# Antibody variants against a branched-chain amino acid ABC transporter permease

The target is a branched-chain amino acid ABC transporter permease, or possibly one domain of it: MWDHIQKYWLTYAMGIVAGGLGALWKWVRGKFRTLDAMKEANLALLHDRLYQGCKHYIAQGHIDVDSLKNIEYLYRAYHALGGNGTGTELYTRVQKLPIKED

The starting antibody Fv, numbered sequentially along each chain, is: VH: EVQLVESGGGLVQPGRSLRLSCTASGFTSDNRRMSWVRQAPGKGLEWVAEIIKGVYEPHTEYAESVKGRFTISRDDSKSIVYLQMNSLRTEDTALYYCTRVINEDDDDEKDFWSYIDVWGKGTTVTVSS VL: DIQMTQSPSSVSASVGDRVTITCRASQSVANLLNWYQQKPGKAPKLLIYAATRLQSGVPSRFSGSGSGTDFTLTISSLQPEDFASYFCQQDYGFTSTFGGGTKVEME

Backbone model:
Amino acid sequence: MWDHIQKYWLTYAMGIVAGGLGALWKWVRGKFRTLDAMKEANLALLHDRLYQGCKHYIAQGHIDVDSLKNIEYLYRAYHALGGNGTGTELYTRVQKLPIKED
Amino acid sequence: EVQLVESGGGLVQPGRSLRLSCTASGFTSDNRRMSWVRQAPGKGLEWVAEIIKGVYEPHTEYAESVKGRFTISRDDSKSIVYLQMNSLRTEDTALYYCTRVINEDDDDEKDFWSYIDVWGKGTTVTVSS
Amino acid sequence: DIQMTQSPSSVSASVGDRVTITCRASQSVANLLNWYQQKPGKAPKLLIYAATRLQSGVPSRFSGSGSGTDFTLTISSLQPEDFASYFCQQDYGFTSTFGGGTKVEME
Repeated sequence: MWDHIQKYWLTYAMGIVAGGLGALWKWVRGKFRTLDAMKEANLALLHDRLYQGCKHYIAQGHIDVDSLKNIEYLYRAYHALGGNGTGTELYTRVQKLPIKED
Repeated sequence: EVQLVESGGGLVQPGRSLRLSCTASGFTSDNRRMSWVRQAPGKGLEWVAEIIKGVYEPHTEYAESVKGRFTISRDDSKSIVYLQMNSLRTEDTALYYCTRVINEDDDDEKDFWSYIDVWGKGTTVTVSS
Repeated sequence: DIQMTQSPSSVSASVGDRVTITCRASQSVANLLNWYQQKPGKAPKLLIYAATRLQSGVPSRFSGSGSGTDFTLTISSLQPEDFASYFCQQDYGFTSTFGGGTKVEME
């Protein structure tokens, strides 16, 4: 009788530990999904800011050094988050603009 | 006046590497955009790569035929542009020109354009087994 | 990459002839097209930039026209020093590309 209780208590303890580790892992996964959503939101915002800024200078036909610095800063963040496509194309075009300095 | 002098060409076996150098001389800060153009014997001109001086990092572009194998870089303190050529193939055999590219605009109409205004004499790369 | 199709690949002509060379781009390059001349054993030399603008020191017998995808270099009256190869170049895209070249030879 007592030996069965001790045996089943050990099984219960192992089940509780396994359940706790599973719950912890599920909670950690949820945090990574939130981080991925934040990454995608930031990428979308950076793309919009890069798009608007680059189109402005391309239409102007030239760029000053301080504005180029800002565009390069935005592009570095965009690229570091895995941004590509249209943002990279517009950035490349801005790099080929004449620099107008005083 | 600006002069571009290439060096580092030679005879190499396929699969080997070479590094070309381009030294700029003369009075100008206008070496912002530099490129490499090659010409195989008896053939036309082929644009290879370009590098544009940036604030944080330089901007580079490559022809599809060399992307992943060639790397363009610059050392602005020495006014030198490099072309690192890895995994060389027989079709890379050519005279390699270093070039300067000028970006200009027309203030009146807000137009802009670019062209190669300076060519080096070239350095010959031969890839042969 | 934007493909540049240049024609003809060669032309035989005499001094005084009008020579016309064309380049066609696979997509619009606006007016960002340049023309270069190369004599044997020499580096290329700029003739025309921005499709129509004549470089300083280039004779007025050279002219460029076109925009978008179709471009033309014209030599109104060929001179002995004009026997050379001619190349167009676009600089609109991510990468720059040259046409295949046109060799102008004495007949």

All structures and binding outcomes here are computed predictions, not laboratory measurements.

## VH D105S

The starting antibody is the first lead. Its VH D105, in CDR-H3, rests against target P98 and forms a salt bridge with target K100. With serine there, the design performs about equally in silico, and the lead is unchanged. Serine only grazes target G61, P98 and K100, while VH E57 gains contact with target R76 and VH N103 with target L97. This salt bridge appears dispensable.

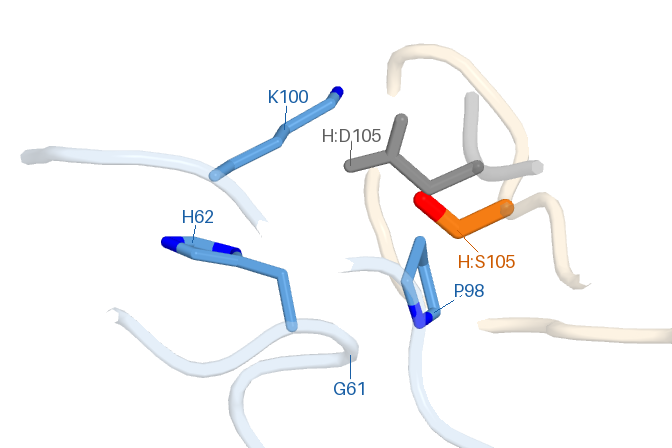
VH D105S beside target G61, H62, P98 and K100, with the old side chain gray, the new one orange and target residues blue. Dashes in these pictures mark polar contacts in a single prediction; the discussion ignores those that don't recur across predictions.

## VH R33K and D107I

VH R33 in CDR-H1 lies against target K96 despite their like charges, and VH D107 in CDR-H3 pairs with target K100. The design underperforms the current lead by a wide margin in silico. No reliable complex emerges. Losing the acidic partner of target K100 is a plausible cause, but the two mutations cannot be separated.

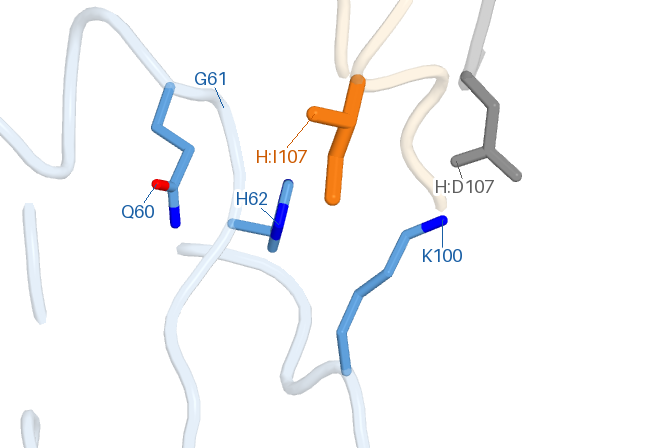
VH D107I near target Q60, G61, H62 and K100, overlaid on the earlier design's pose.

## VH I52F, H59N and F112L

VH I52 and H59 in CDR-H2 both touch target Q95, while VH F112 in CDR-H3 covers target G61, L97 and P98. In silico, this combination underperforms severely. Its placement on the target is uncertain, perhaps because two contact patches change shape at once.

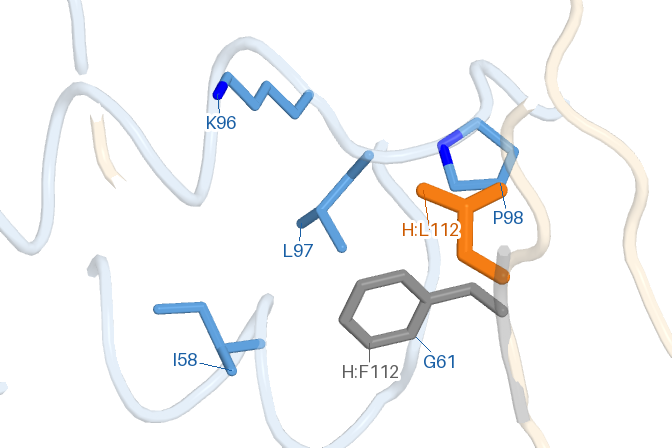
VH F112L near target G61, L97 and P98, superimposed on the earlier design's pose.

## VH R32K and VL F94M

VH R32 in CDR-H1 hydrogen-bonds to the backbone of target Q95 and touches target I99. VL F94 in CDR-L3 meets target T88, E89 and T92, and its backbone bonds to target K96. The design is roughly level with the current lead in silico and is not kept. Lysine retains only target I99 and methionine only target E89, suggesting that the lost contacts contribute little.

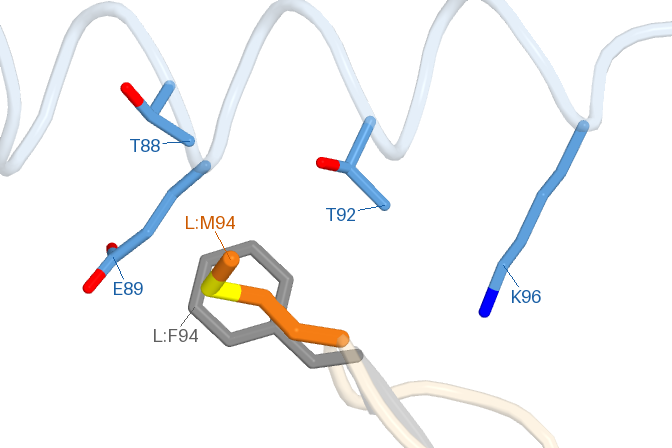
VL F94M with target T88, E89, T92 and K96.

## VH G54S

VH G54 in CDR-H2 makes only glancing contact with target E72. The serine variant underperforms in silico, and its binding mode is unresolved. Glycine permits tight spacing and backbone angles that other residues resist, so the loop may depend on it.

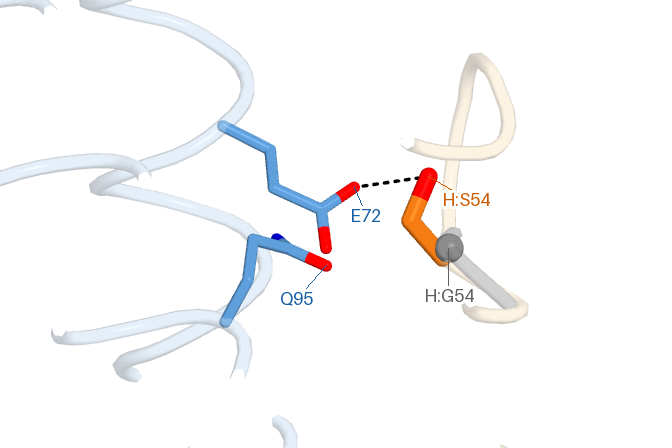
VH G54S with target E72 and Q95.

## VH R32L and R33Q

These mutations replace both CDR-H1 arginines, which between them contact target Q95, K96 and I99. The pair underperforms the current lead in silico, leaving no dependable structure to inspect. Leucine cannot reproduce the side-chain hydrogen bond of VH R32, although the tolerated VH R32K also loses it. The loss of long, charged side chains may matter more.

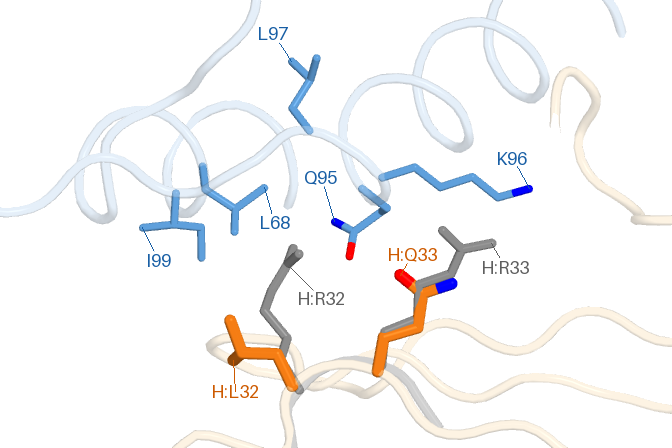
VH R32L and R33Q near target Q95, K96 and I99, overlaid on the earlier design's pose.

## VH E50G and K53S

In CDR-H2, VH E50 forms a salt bridge with target K96, and VH K53 just brushes target Q95. Shortening both gives a design that underperforms in silico and cannot be placed with confidence. Glycine removes a countercharge for target K96 and may loosen the local fold, though the serine could also contribute.

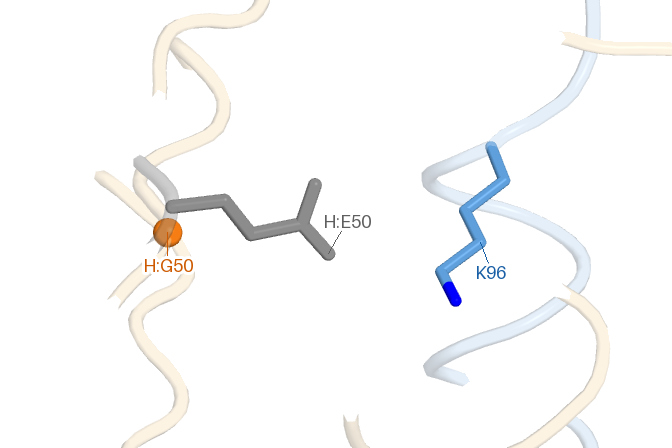
VH E50G with target K96.

## VH V55H and F112Y

VH V55 in CDR-H2 sits against the helical target residues K69 and E72, bonding to the latter through its backbone. VH F112 lies on target G61, L97 and P98. This design outperforms the starting antibody in silico and becomes the current lead.

Histidine keeps valine's contacts, reaches target L68 and adds a side-chain hydrogen bond to target E72, while VH Y56 loses its backbone bond to that glutamate. VH Y112 touches the same residues as phenylalanine did. A donor facing the carboxylate is an attractive explanation, but this design does not isolate it.

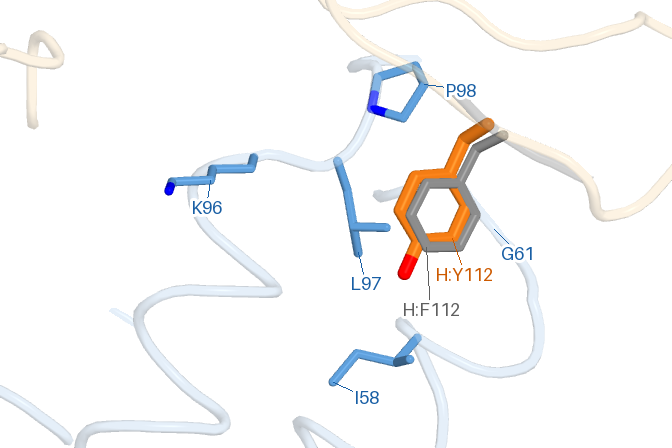
VH F112Y with target I58, G61, K96, L97 and P98.

## VH H59A and K110Y

In the current lead, VH H59 contacts target Y91, T92 and Q95, whereas VH K110 in CDR-H3 only skims target A59, Q60 and G61. The double mutant underperforms in silico. Alanine scarcely reaches target Q95, and tyrosine makes only marginal contact with target A59. The hydrogen bond from VH R32 to target Q95 and the salt bridge from VL D91 to target K96 also disappear. The likeliest reading is that alanine uncovers a helical surface and tyrosine offers nothing in return.

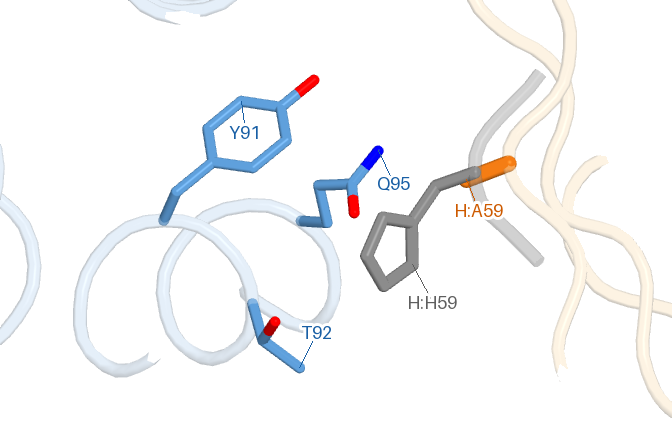
VH H59A with target Y91, T92 and Q95.

## VH R33Q, Y56E and Y112N

VH R33 adjoins target K96, VH Y56 in CDR-H2 spans target K69, E72, Y73 and R76, and VH Y112 covers target G61, L97 and P98. Against the current lead, the design greatly underperforms in silico. No trustworthy arrangement is found. Replacing two rings with smaller polar groups probably sacrifices packing, and the new glutamate may repel target E72.

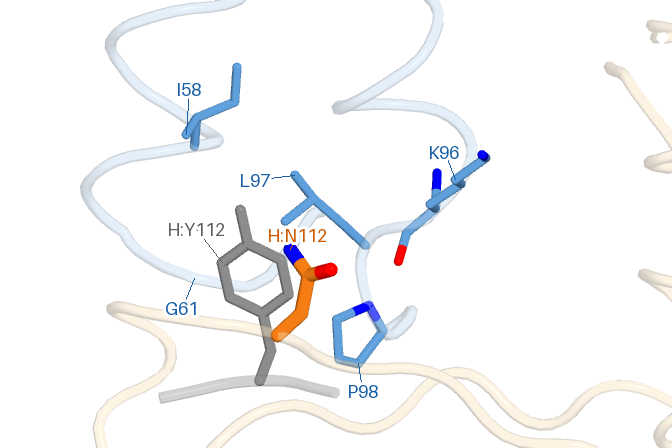
VH Y112N near target G61, L97 and P98, superimposed on the earlier design's pose.

## VH D105Y

VH D105 touches target P98 and forms its salt bridge with target K100. Tyrosine at this position outperforms aspartate in silico, and the mutation joins the current lead. The ring lies across target G61, H62, P98 and K100. Elsewhere, VH N103 loses its packing against target K96, VL D91 its salt bridge to that lysine, and VL F94 its contact with target T88. Since serine made little difference, broad coverage of these target loops seems to count for more here than charge.

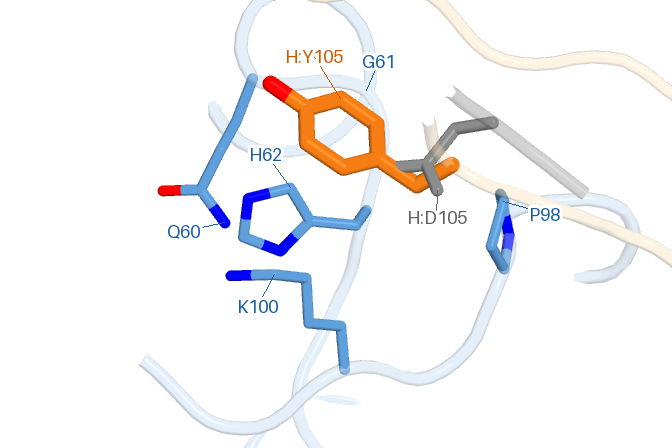
VH D105Y with target Q60, G61, H62, P98 and K100.

## VH H55V

VH H55 contacts target L68, K69 and E72, bonding to the glutamate through both backbone and side chain. Restoring valine produces a design that underperforms in silico. Valine touches the same residues, and VH Y56 regains its backbone bond to target E72, but the side-chain bond is gone. This single mutation supports a contribution from histidine's polar ring.

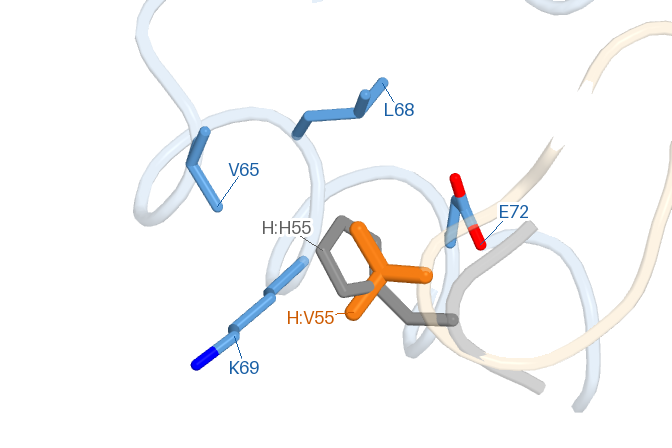
VH H55V with target V65, L68, K69 and E72.

## VL F94Q

VL F94 now touches target E89 and T92, with a backbone bond to target K96. In silico, glutamine roughly matches phenylalanine, so the current lead stands. The backbone bond and the contact with target T92 persist, suggesting that this polar patch has little need of an aromatic partner.

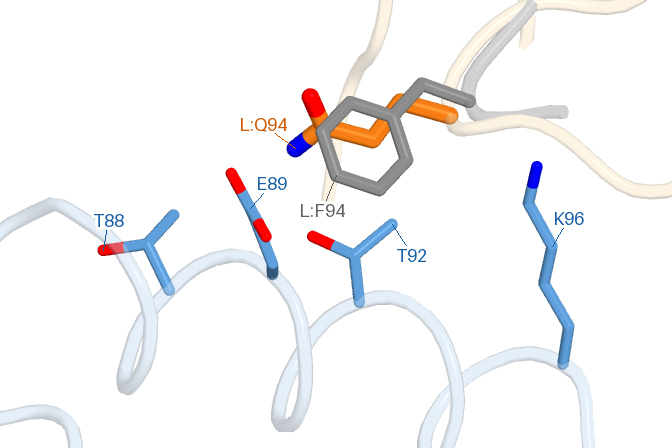
VL F94Q with target T88, E89, T92 and K96.

## VH H55K

Lysine replaces VH H55, which lies along target L68, K69 and E72. The result underperforms the current lead in silico. Lysine keeps only the contact with target K69 and the backbone bond to target E72, to which the VH Y56 backbone also bonds again. No salt bridge forms. Histidine's advantage therefore probably lies in its shape and the position of its donor, which a flexible cation does not reproduce.

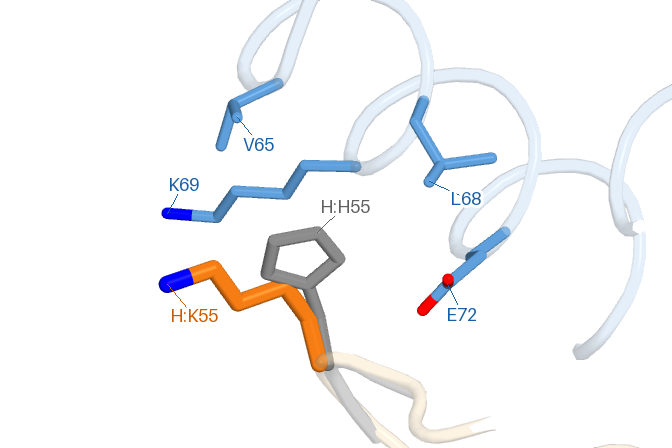
VH H55K with target V65, L68, K69 and E72.

## VH G54F, VH D107A and VL Y92H

VH G54 lightly touches target E72, and VH D107 pairs with target K100. VL Y92 in CDR-L3 leans on target R93 and bonds to it through the backbone. Together the mutations underperform heavily in silico, with no credible docking geometry. Crowding at the glycine, a missing salt bridge and a smaller ring could each contribute.

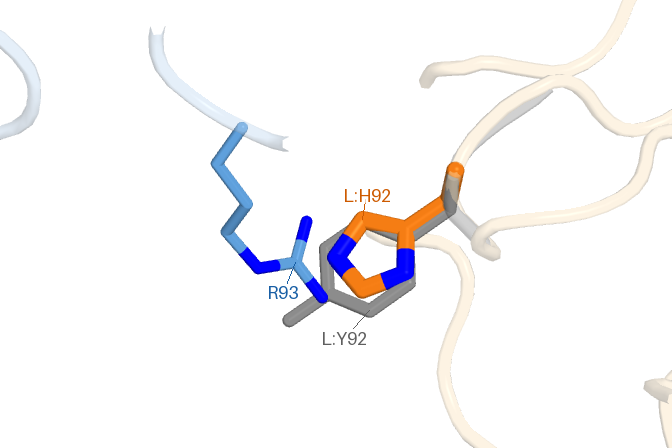
VL Y92H beside target R93, overlaid on the earlier design's pose.

## VH H55V and Y56I

Between them, VH H55 and Y56 cover target L68, K69, E72, Y73 and R76. The design performs on a par with the current lead in silico and is not adopted. Valine contacts target V65, L68 and K69, isoleucine contacts target K69, E72 and Y73, and both backbones bond to target E72. VH H59 also regains target Y91, VL F94 target T88, and VL D91 its salt bridge with target K96. Because VH H55V alone underperforms, isoleucine appears to compensate, perhaps by letting the loop settle differently.

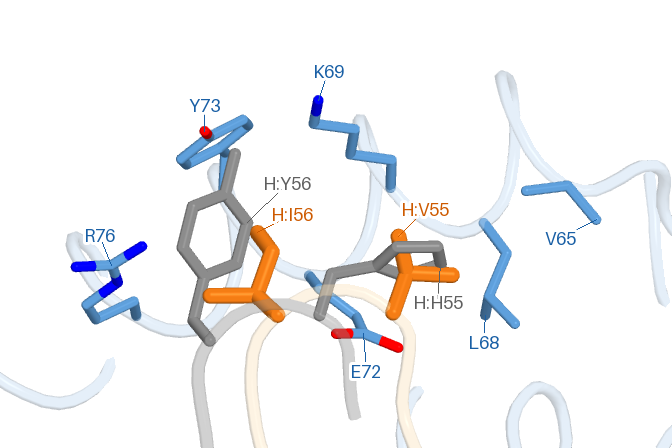
VH H55V and Y56I with target V65, L68, K69, E72, Y73 and R76.

## VH Y56L, VH N103S and VL F94Q

VH Y56 spans target K69, E72, Y73 and R76. VH N103 in CDR-H3 bonds to the backbone of target K96 and touches target L97 and P98. VL F94 meets target E89 and T92 and bonds to target K96. The combination outperforms the current lead in silico and replaces it.

Leucine contacts target E72, Y73 and R76 and restores the backbone bond to the glutamate. Serine keeps the bond to target K96 and contact with target P98, while glutamine touches target E89 and T92. VH H55 extends to target V65, and VH H59 gains target Y91 and a hydrogen bond to target T92. The salt bridge from VH E50 to target K96 and the backbone bond from VL Y92 to target R93 are lost. A closer fit of CDR-H2 may explain the gain, but no single mutation can be credited.

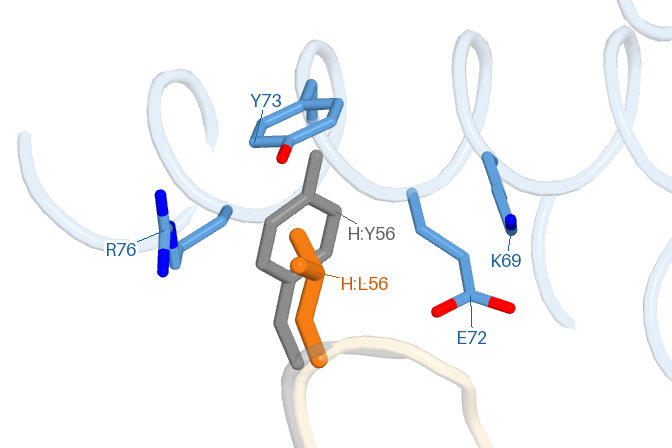
VH Y56L with target K69, E72, Y73 and R76.

## What the predictions favor

The best design overall carries VH V55H, Y56L, N103S, D105Y and F112Y with VL F94Q: VH: EVQLVESGGGLVQPGRSLRLSCTASGFTSDNRRMSWVRQAPGKGLEWVAEIIKGHLEPHTEYAESVKGRFTISRDDSKSIVYLQMNSLRTEDTALYYCTRVISEYDDDEKDYWSYIDVWGKGTTVTVSS VL: DIQMTQSPSSVSASVGDRVTITCRASQSVANLLNWYQQKPGKAPKLLIYAATRLQSGVPSRFSGSGSGTDFTLTISSLQPEDFASYFCQQDYGQTSTFGGGTKVEME

It far outperforms the starting antibody in silico, and its interface is predicted with moderate confidence.

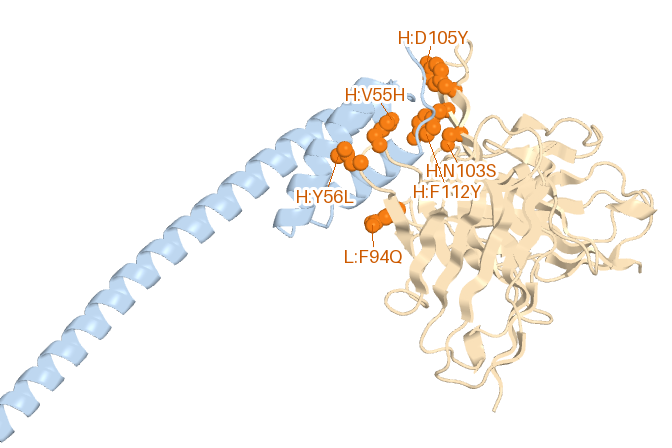
The whole final complex, with the target pale blue, the antibody pale orange and side chains that differ from the start as orange spheres.

The clearest predicted preferences are histidine at VH 55, hydrogen-bonding to target E72, and tyrosine at VH 105, covering the loops around target H62 and P98. Less directly, the predictions favor a hydrophobic side chain at VH 56 against target Y73, an aromatic ring at VH 112 over target L97 and P98, and histidine at VH 59 along target Y91, T92 and Q95.

Around these positions, every lead retains VH R32 and I52 at target Q95, VH R33, VH E50 and VL D91 near target K96, VH D107 opposite target K100, and VL Y92 against target R93, although none is tested alone. VL 94 is permissive, accepting phenylalanine, methionine or glutamine.

The predictions disfavor replacing VH G54 or putting lysine at VH 55. They also disfavor combinations that remove both CDR-H1 arginines, strip the acid from VH 50 or 107, or shrink the rings at VH 59 and 112 to smaller side chains.